User: The target is a DUF1854 domain-containing protein from Bacillota.

Target sequence: METAVKAASNSLAYAIDIGILDIDNAEFYVTPGGFTGLKYAGKDYKRISLRRALPIGNPMEYISVADKDNKEIGMIRSLSELSEKQYSIVVTELENRYYSPTVYEVKSVKDKLGYVYLELLIGRDDVKYMKNCAVKDVNKNIRLLDDDRLAIFDVDGNRYIVQSLAKLDKKSWKRLEPYLF

Starting minibinder: RKRRKKGGSEMSDAELEELLEKLLEDLAYVAENNDDNDVDEYYFENNMYILEKIEALLAAQEASQ

Computed backbone of the complex, before any changes:
Amino acid sequence: METAVKAASNSLAYAIDIGILDIDNAEFYVTPGGFTGLKYAGKDYKRISLRRALPIGNPMEYISVADKDNKEIGMIRSLSELSEKQYSIVVTELENRYYSPTVYEVKSVKDKLGYVYLELLIGRDDVKYMKNCAVKDVNKNIRLLDDDRLAIFDVDGNRYIVQSLAKLDKKSWKRLEPYLF
Amino acid sequence: RKRRKKGGSEMSDAELEELLEKLLEDLAYVAENNDDNDVDEYYFENNMYILEKIEALLAAQEASQ
């Protein structure tokens, strides 16, 4: 109860200060460690989180930007306001921040002692990186989301999404095929 | 109570009302589809965070009347 809810209730000005970021003075960037940072209003936030306020009906609008302690910095009114480079970084972080980066390639698969070890090329568009992960109980943790999308859940609680099995390169598809269906 | 912070702009009352209406539509969808994993934790967590902001906003509106 003394968490973020109590902090919000203890500060009326904080609770009603839902502000729109000045995009002209905001610079999102990717750190060498793969986190998303933000330089804004004279501060350098080395690790921020992003949330869609309207993920179902209006997913491109009112993107909440919070610091490493989940304290809100402000909102992006619309992703359409961002430059191409800024848009790419923000959208990539939205996918990665919720433990759902896109899988572009499956570089290797090793099945050993009840675990499937994956070497994945993940990320989004302009930012791609390698991730090694382990999957337990593959029948439960490699799941079709629909006819063409696949979710992979690793032992650390991360989720990775193959956005289109049909568009996956042939080698990656063959590596995943034994675990589908 | 309005002040310039963080180099940004504040939302107008009309814009806040629009955001709240859209958020309530999303929350209604989550509530209708939350029972059996049709709506994953990703969507629910997003809406619960923003719900806390809405509750604070509504409390502030009551205090300002």
């Amino acid at each position: 109860m003394e968490t973020a809810v109590k902090a919000a209730s203890n500060s009326l000005a904080y609770a009603i200060d839902i502000g729109i970021l000045d995009i002209d003075n905001a610079e999102f960037y990717v750190t060498p460690g793969g986190f998303t940072g933000l330089k804004y209003a004279g501060k350098d936030y080395k690790r921020i989180s992003l949330r869609r306020a309207l993920p179902i009906g209006n997913p491109m609008e009112y993107i909440s930007v919070a610091d490493k302690d989940n304290k809100e910095i402000g909102m992006i009114r619309s992703l359409s306001e961002l430059s191409e480079k800024q848009y790419s970084i923000v959208v990539t972080e939205l996918e990665n921040r919720y433990y759902s980066p896109t899988v572009y390639e499956v570089k290797s698969v090793k099945d050993k002692l009840g675990y499937v070890y994956l070497e994945l090329l993940i990320g989004r568009d302009d930012v791609k990186y390698m991730k090694n992960c382990a999957v337990k109980d593959v029948n439960k943790n490699i799941r079709l989301l629909d006819d063409d999308r696949l979710a992979i859940f690793d032992v650390d609680g991360n989720r990775y999404i193959v956005q289109s099995l049909a568009k996956l390169d042939k080698k990656s598809w063959k590596r995943l095929e034994p675990y589908l269906f | 109570r309005k002040r310039r912070k963080k180099g940004g702009s504040e939302m107008s009352d009309a814009e806040l009302e629009e955001l709240l209406e859209k958020l309530l539509e999303d929350l209604a969808y989550v509530a209708e589809n939350n029972d059996d994993n049709d709506v994953d934790e990703y969507y629910f967590e997003n809406n619960m965070y923003i719900l806390e902001k809405i509750e604070a906003l509504l409390a502030a509106q009551e205090a300002s009347q």

Model: All structures and rankings here come from prediction, and no affinity is measured.

User: What does Lys22Arg/Lys53Glu do to the binder?

Model: It ranks lower than the starting design, our initial reference. Binder Lys22, in helix 1, rests against target Leu54 and Asn58 and forms a salt bridge with Glu61, while binder Lys53, in helix 2, pairs with target Glu72. The variant cannot be placed reliably, so its contacts are unknown. Arginine keeps the positive charge, making repulsion between Glu53 and Glu72 a plausible cause, though the replacements are not separated.

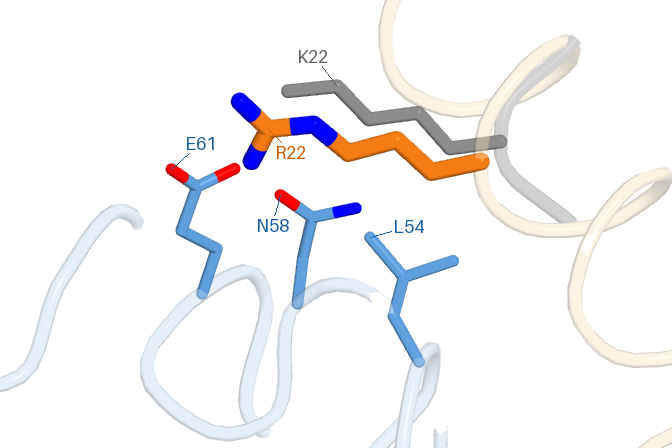
Lys22Arg overlaid on the reference pose near target Leu54, Asn58 and Glu61, with the old side chain gray, the new one orange and target residues blue. Only one of the repeated predictions is pictured each time, with dashes for its possible hydrogen bonds; the text counts only contacts that most of the models share.

User: What about Arg1Lys/Ile50Glu?

Model: The ranking is essentially unchanged. Binder position 1, in the N-terminal loop, has no lasting contact either way. In helix 2, Glu50 lies against target Ala53 as isoleucine does, so this spot seems to tolerate a charge. Elsewhere, binder Tyr42 loses its packing with target Tyr98.

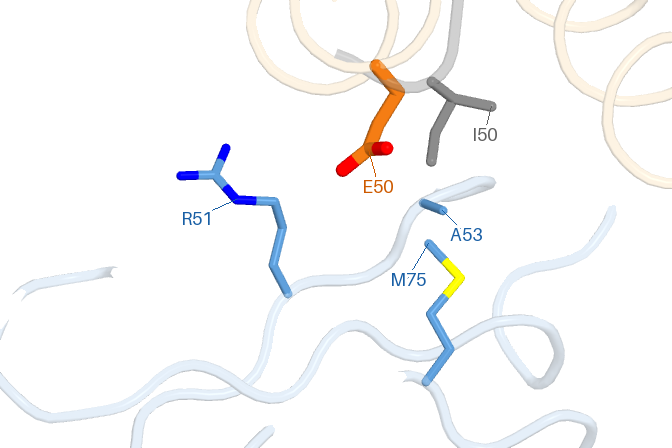
Ile50Glu beside target Arg51, Ala53 and Met75.

User: And Lys6Tyr/Gly8Arg, in that loop?

Model: This step ranks level with the reference. Binder Lys6 hydrogen-bonds to target Tyr40 and Glu72 and touches Ile73, whereas Tyr6 finds no stable partner. Binder Arg8 trades glycine's backbone hydrogen bond to target Tyr40 for contact with Gly19 and a salt bridge to Asp17. The pose shifts, and gains may offset losses.

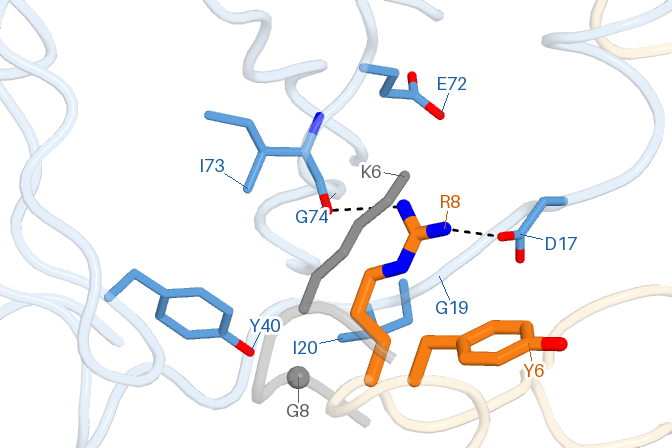
Lys6Tyr/Gly8Arg near target Asp17, Gly19, Tyr40 and Ile73, with the old binder overlaid on the new pose.

User: How does Lys22Glu/Leu23Asp fare?

Model: The modelled interface deteriorates, and no dependable pose emerges. Both original helix 1 residues lean on target Leu54. Binder Glu22 would put a negative charge near target Glu61, and Asp23 would put another against a hydrophobic side chain. Either could be costly.

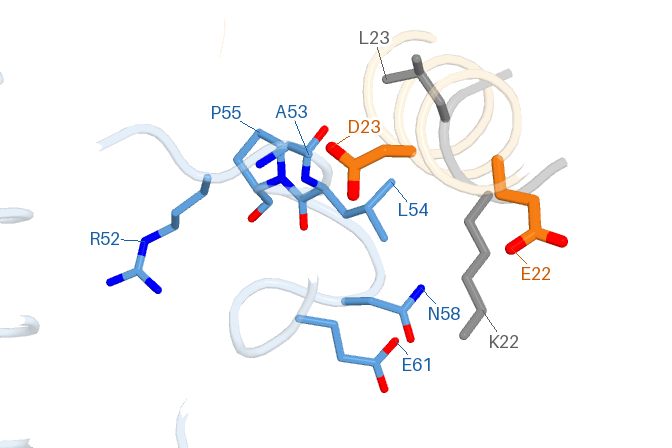
Lys22Glu/Leu23Asp overlaid on the reference pose near target Leu54, Asn58 and Glu61.

User: What happens with Asp26Lys/Asn46Phe?

Model: It ranks lower, with its placement uncertain. Binder Asp26, in helix 1, nestles against target Leu54 and Ile56 and hydrogen-bonds to the backbone of Ile56 and Gly57. A carboxylate can accept bonds from backbone amides, which lysine's side chain cannot. Phenylalanine likewise cannot reproduce the polar bonds from binder Asn46 to target Arg52 and Tyr98, so both replacements are suspect.

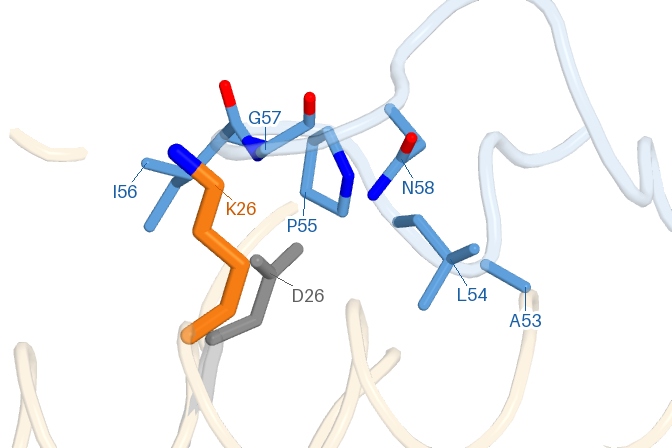
Asp26Lys overlaid on the reference pose near target Leu54, Ile56 and Gly57.

User: And Lys22Leu/Glu52Asp?

Model: There is no appreciable change in rank. Binder Leu22 keeps the packing against target Leu54 and Asn58 without the Glu61 salt bridge, suggesting that the bridge is dispensable. Binder position 52, previously free, now meets target Ala8. As the pose shifts, binder Glu18 takes over from Glu15 in pairing with target Arg77.

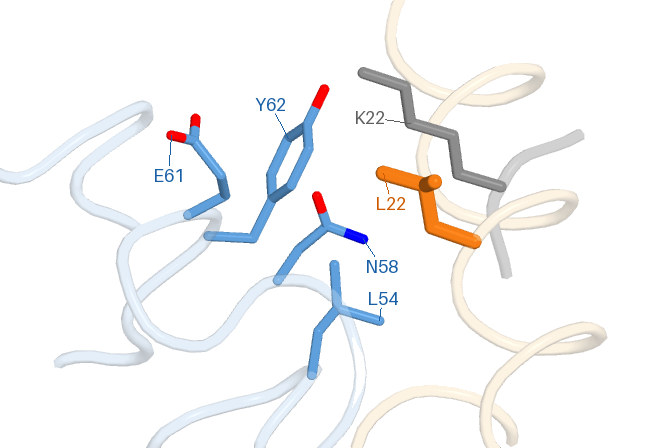
Lys22Leu beside target Leu54, Asn58 and Glu61.

User: What comes of Gly7Glu/Ile50Tyr?

Model: The design ranks about the same. Binder Tyr50 retains contact with target Ala53, reaches Ser64 and Met75, and hydrogen-bonds to Ser64 and Glu72. In the binder loop, Gly7 only grazes the target, while Glu7 touches target Ala41 but sits near the like-charged Asp22. That repulsion may cancel a gain, or the added contacts may simply be worth little.

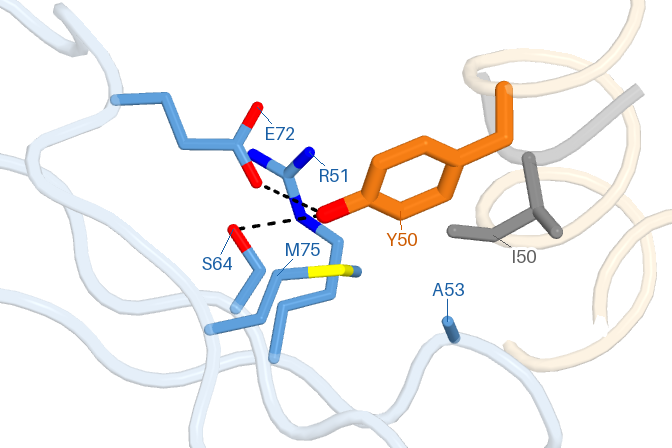
Ile50Tyr among target Ala53, Ser64, Glu72 and Met75.

User: How about Ser9Asn/Asp26Arg?

Model: This variant ranks lower and has no trustworthy pose. Binder Ser9 bonds to target Ile20 backbone to backbone, which asparagine could in principle preserve. The likelier problem is binder Arg26, long and positive where a short acid fits the target backbone at Ile56 and Gly57.

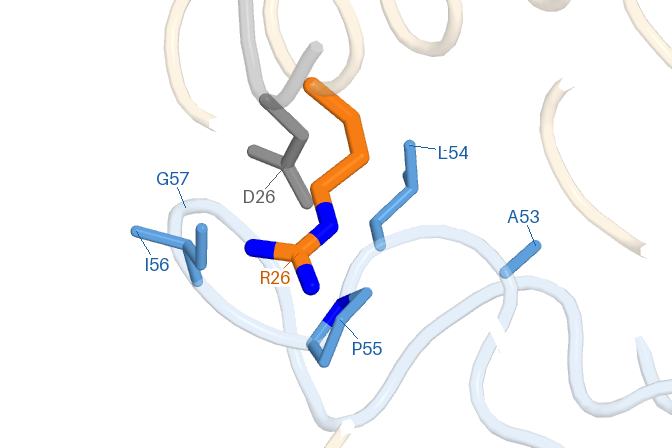
Asp26Arg overlaid on the reference pose near target Leu54, Ile56 and Gly57.

User: What does Arg3His/Lys6Glu do?

Model: The ranking holds steady. Binder His3 loses arginine's faint contact with target Asp17. Binder Glu6 gives up lysine's contacts with target Tyr40, Glu72 and Ile73 and merely brushes Ala41. Those lysine contacts again appear expendable.

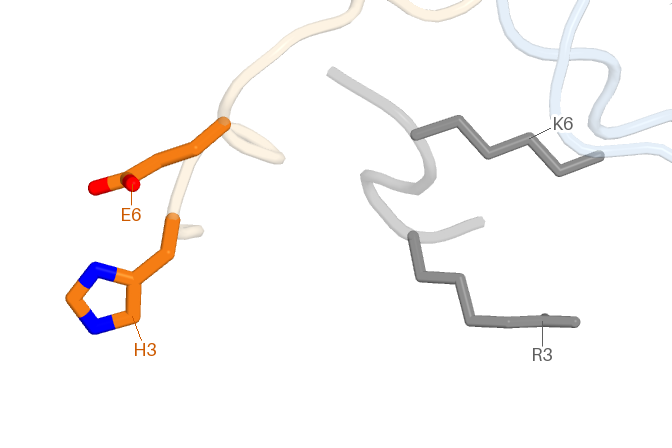
Arg3His/Lys6Glu, with the old binder overlaid on the new pose.

User: And Tyr42Phe/Ala60Gln, in helix 2?

Model: It comes out even with the reference. Binder Phe42 lies against target Tyr98 just as tyrosine does, so the hydroxyl seems unnecessary here. Binder Gln60 skims target Asp17, where alanine has no regular contact. In the shifted pose, binder Lys53 meets target Ile18 and binder Leu57 leaves target Ile16.

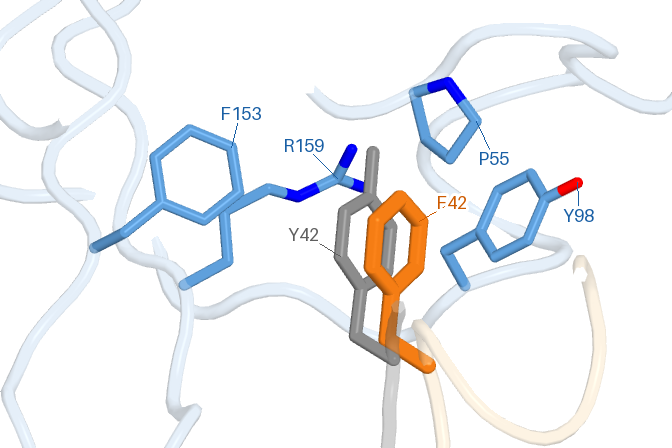
Tyr42Phe near target Pro55, Tyr98 and Arg159, with the old binder overlaid on the new pose.

User: What about Ser9Arg/Tyr49Phe?

Model: The modelled interface improves, and this design becomes the reference. Binder Arg9 keeps the backbone bond to target Ile20 and adds packing against it, plausibly through its long aliphatic stem. In helix 2, Phe49 rests on target Ser64, whereas tyrosine rests on Arg51. The pose also moves, and binder Glu18 gains a hydrogen bond to target Tyr62 and a salt bridge to Arg77. Neither replacement can be credited alone.

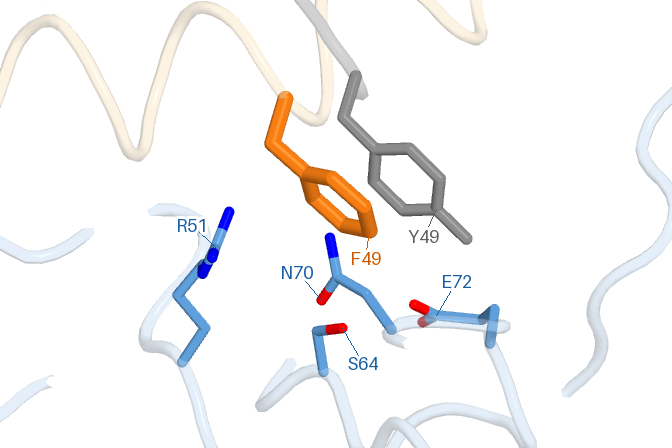
Tyr49Phe beside target Arg51, Ser64 and Glu72.

User: From there, how does Gly8Ala/Glu10Leu fare?

Model: Its rank is much the same. Binder Ala8 exchanges the backbone bond to target Tyr40 for contact with Gly19, and binder Leu10 reaches target Asp17, where glutamate has no steady partner. With a change of pose, binder Met11 gains a backbone bond to target Ile18, but binder Tyr43 comes away from target Ile56, perhaps an even trade.

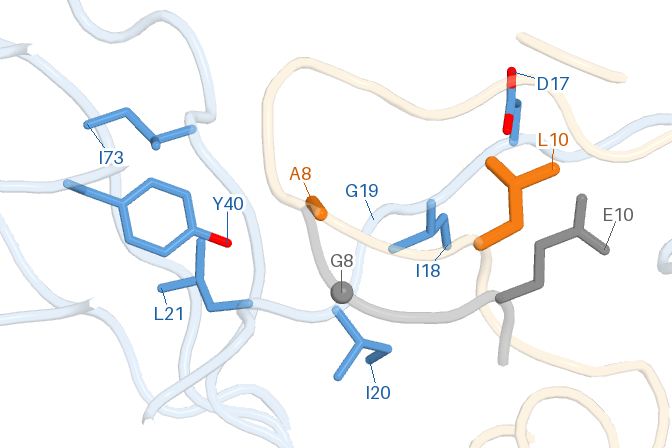
Gly8Ala/Glu10Leu near target Asp17, Ile18, Gly19 and Tyr40.

User: And Ile54Val/Ala60Gly?

Model: The modelled interface neither improves nor deteriorates. Neither original helix 2 residue engages the target consistently. Afterwards, binder Val54 just reaches target Ile18 and Gly60 stays free. Although the pose shifts, trimming these peripheral side chains seems to matter little.

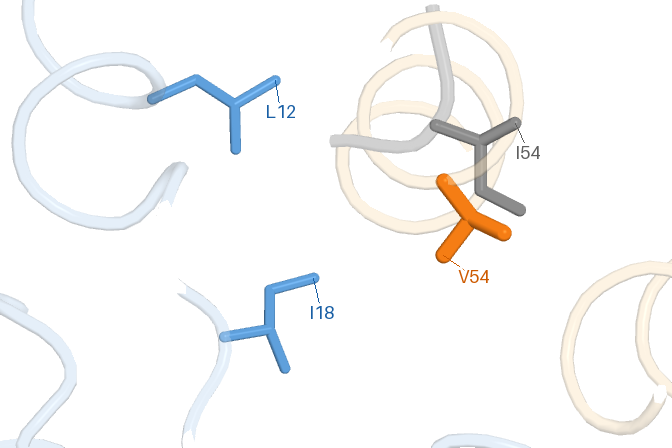
Ile54Val near target Leu12 and Ile18.

User: What happens with Lys5Gln/Asp26Ser?

Model: It ranks lower, and the binder cannot be positioned with confidence. Binder Lys5 has no persistent contact, which points toward position 26. Serine is small and polar, but probably lacks the reach and charge to hold the target backbone at Ile56 and Gly57. Together with the lysine and arginine variants, this suggests that losing aspartate is itself the problem.

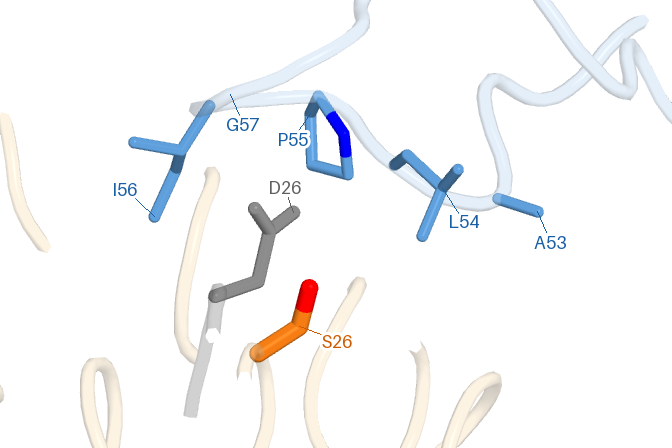
Asp26Ser overlaid on the reference pose near target Leu54, Ile56 and Gly57.

User: How about Gly8Ala/Tyr42Gln?

Model: This step leaves the ranking about where it is. Binder Ala8 loses the bond to target Tyr40 and makes only glancing contacts. In the current reference, binder Tyr42 contacts target Arg97 and Tyr98 and hydrogen-bonds to their backbones. Glutamine preserves the Arg97 bond and the Tyr98 packing, which is apparently enough.

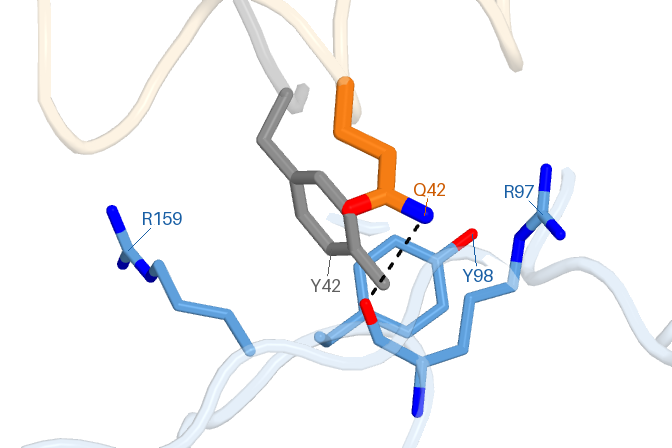
Tyr42Gln beside target Arg97, Tyr98 and Arg159.

User: What does Lys6Asn/Asp40Ser do?

Model: It ranks far higher and becomes the reference. The replaced residues' own contacts do not explain this. By now binder Lys6 only brushes target Ala41, and Asn6 brushes Tyr40 and Ala41. Binder position 40, in helix 2, has no steady contact before or after, although Asp40 pairs with target Arg159 in the starting design.

The gain may come from a shift in pose. Binder Arg4 forms a salt bridge with target Asp17, binder Leu19 reaches target Met75, and binder Val39 meets target Ile56, while binder Gly7 loses its backbone bond to target Tyr40.

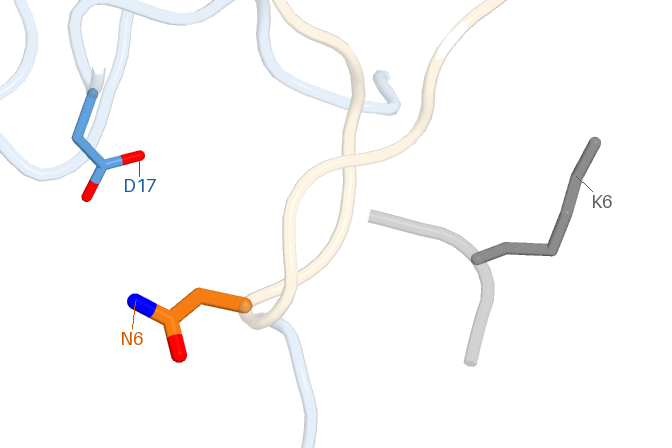
Lys6Asn near target Asp17, with the old binder overlaid on the new pose.

User: And Gly8Ala/Leu23Ile?

Model: The modelled interface improves, so both replacements join the reference. Binder Ala8 settles against target Gly19, and the backbone bond to target Tyr40 passes from binder position 8 to Gly7. In helix 1, Ile23 keeps leucine's hydrophobic contact with target Leu54. Since Gly8Ala also appears in neutral steps, the benefit may lie in isoleucine's shape or in how alanine suits the altered loop.

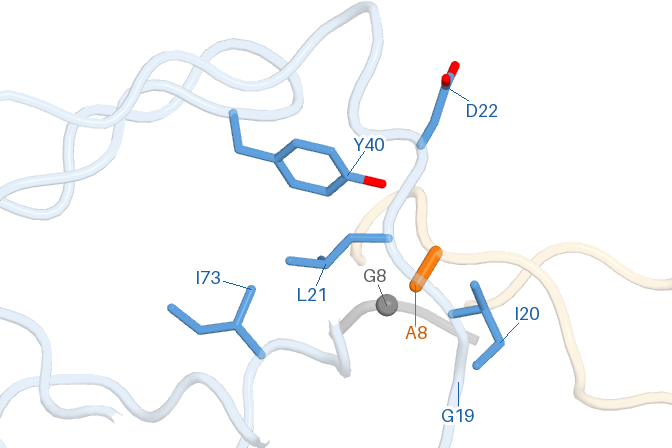
Gly8Ala near target Gly19, Ile20 and Tyr40.

User: What comes of Leu19Tyr/Lys53Asn?

Model: It ranks far lower. Binder Leu19, in helix 1, fits among target Leu54, Tyr62 and Met75. The bulkier tyrosine keeps Tyr62 and Met75 but meets Ala53 instead of Leu54. Binder Asn53 loses lysine's salt bridge to target Glu72 and its contact with Met75, only grazing Leu12 and Ile16. The pose shifts, and binder Glu18, Val39 and Tyr42 lose contacts too. Crowding, the lost charge pair or both could be responsible.

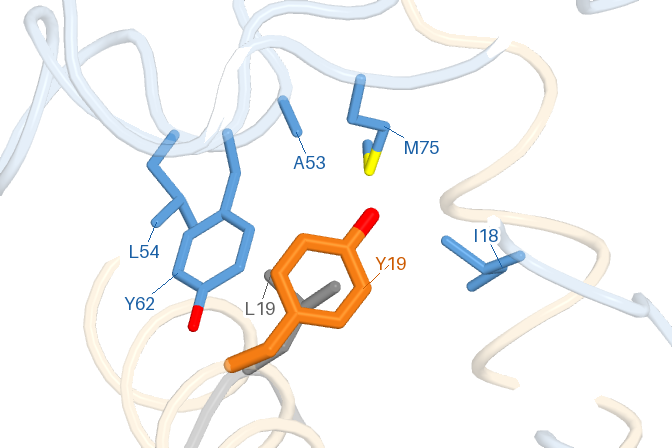
Leu19Tyr near target Ala53, Leu54, Tyr62 and Met75, with the old binder overlaid on the new pose.

User: Which design is best overall?

Model: The one carrying Lys6Asn/Gly8Ala/Ser9Arg/Leu23Ile/Asp40Ser/Tyr49Phe. It ranks far higher than the start, and its interface is predicted with confidence.

Final sequence: RKRRKNGAREMSDAELEELLEKILEDLAYVAENNDDNDVSEYYFENNMFILEKIEALLAAQEASQ

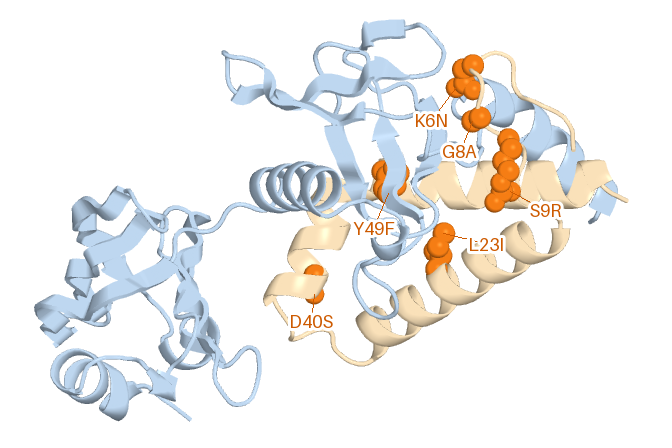
The whole final complex, with the target pale blue, the binder pale orange and side chains that differ from the start as orange spheres.

User: What does this target want from a binder?

Model: The predictions favor hydrophobic cover over target Leu54, Pro55 and Ile56, supplied by binder Leu19, Ile23, Tyr29, Val39, Tyr42 and Tyr43, with Asp26 bonding to the adjoining target backbone. Around that core, they favor complementary charges, with binder Lys53 facing target Glu72 and binder Glu15 and Glu18 facing target Arg77. The best design also sets Phe49 against target Arg51 to Ala53 and Ser64. Its loop makes backbone bonds to target Tyr40 and Ile20, with a small side chain at binder position 8 and a long one at 9.

Binder positions 42 and 50 accept varied chemistry, and extra contacts alone do not ensure a higher rank. Because the replacements come in pairs, individual blame is an inference, but the predictions disfavor replacing Asp26, placing acids at 22 and 23, removing the positive charge at 53, and enlarging Leu19 to tyrosine.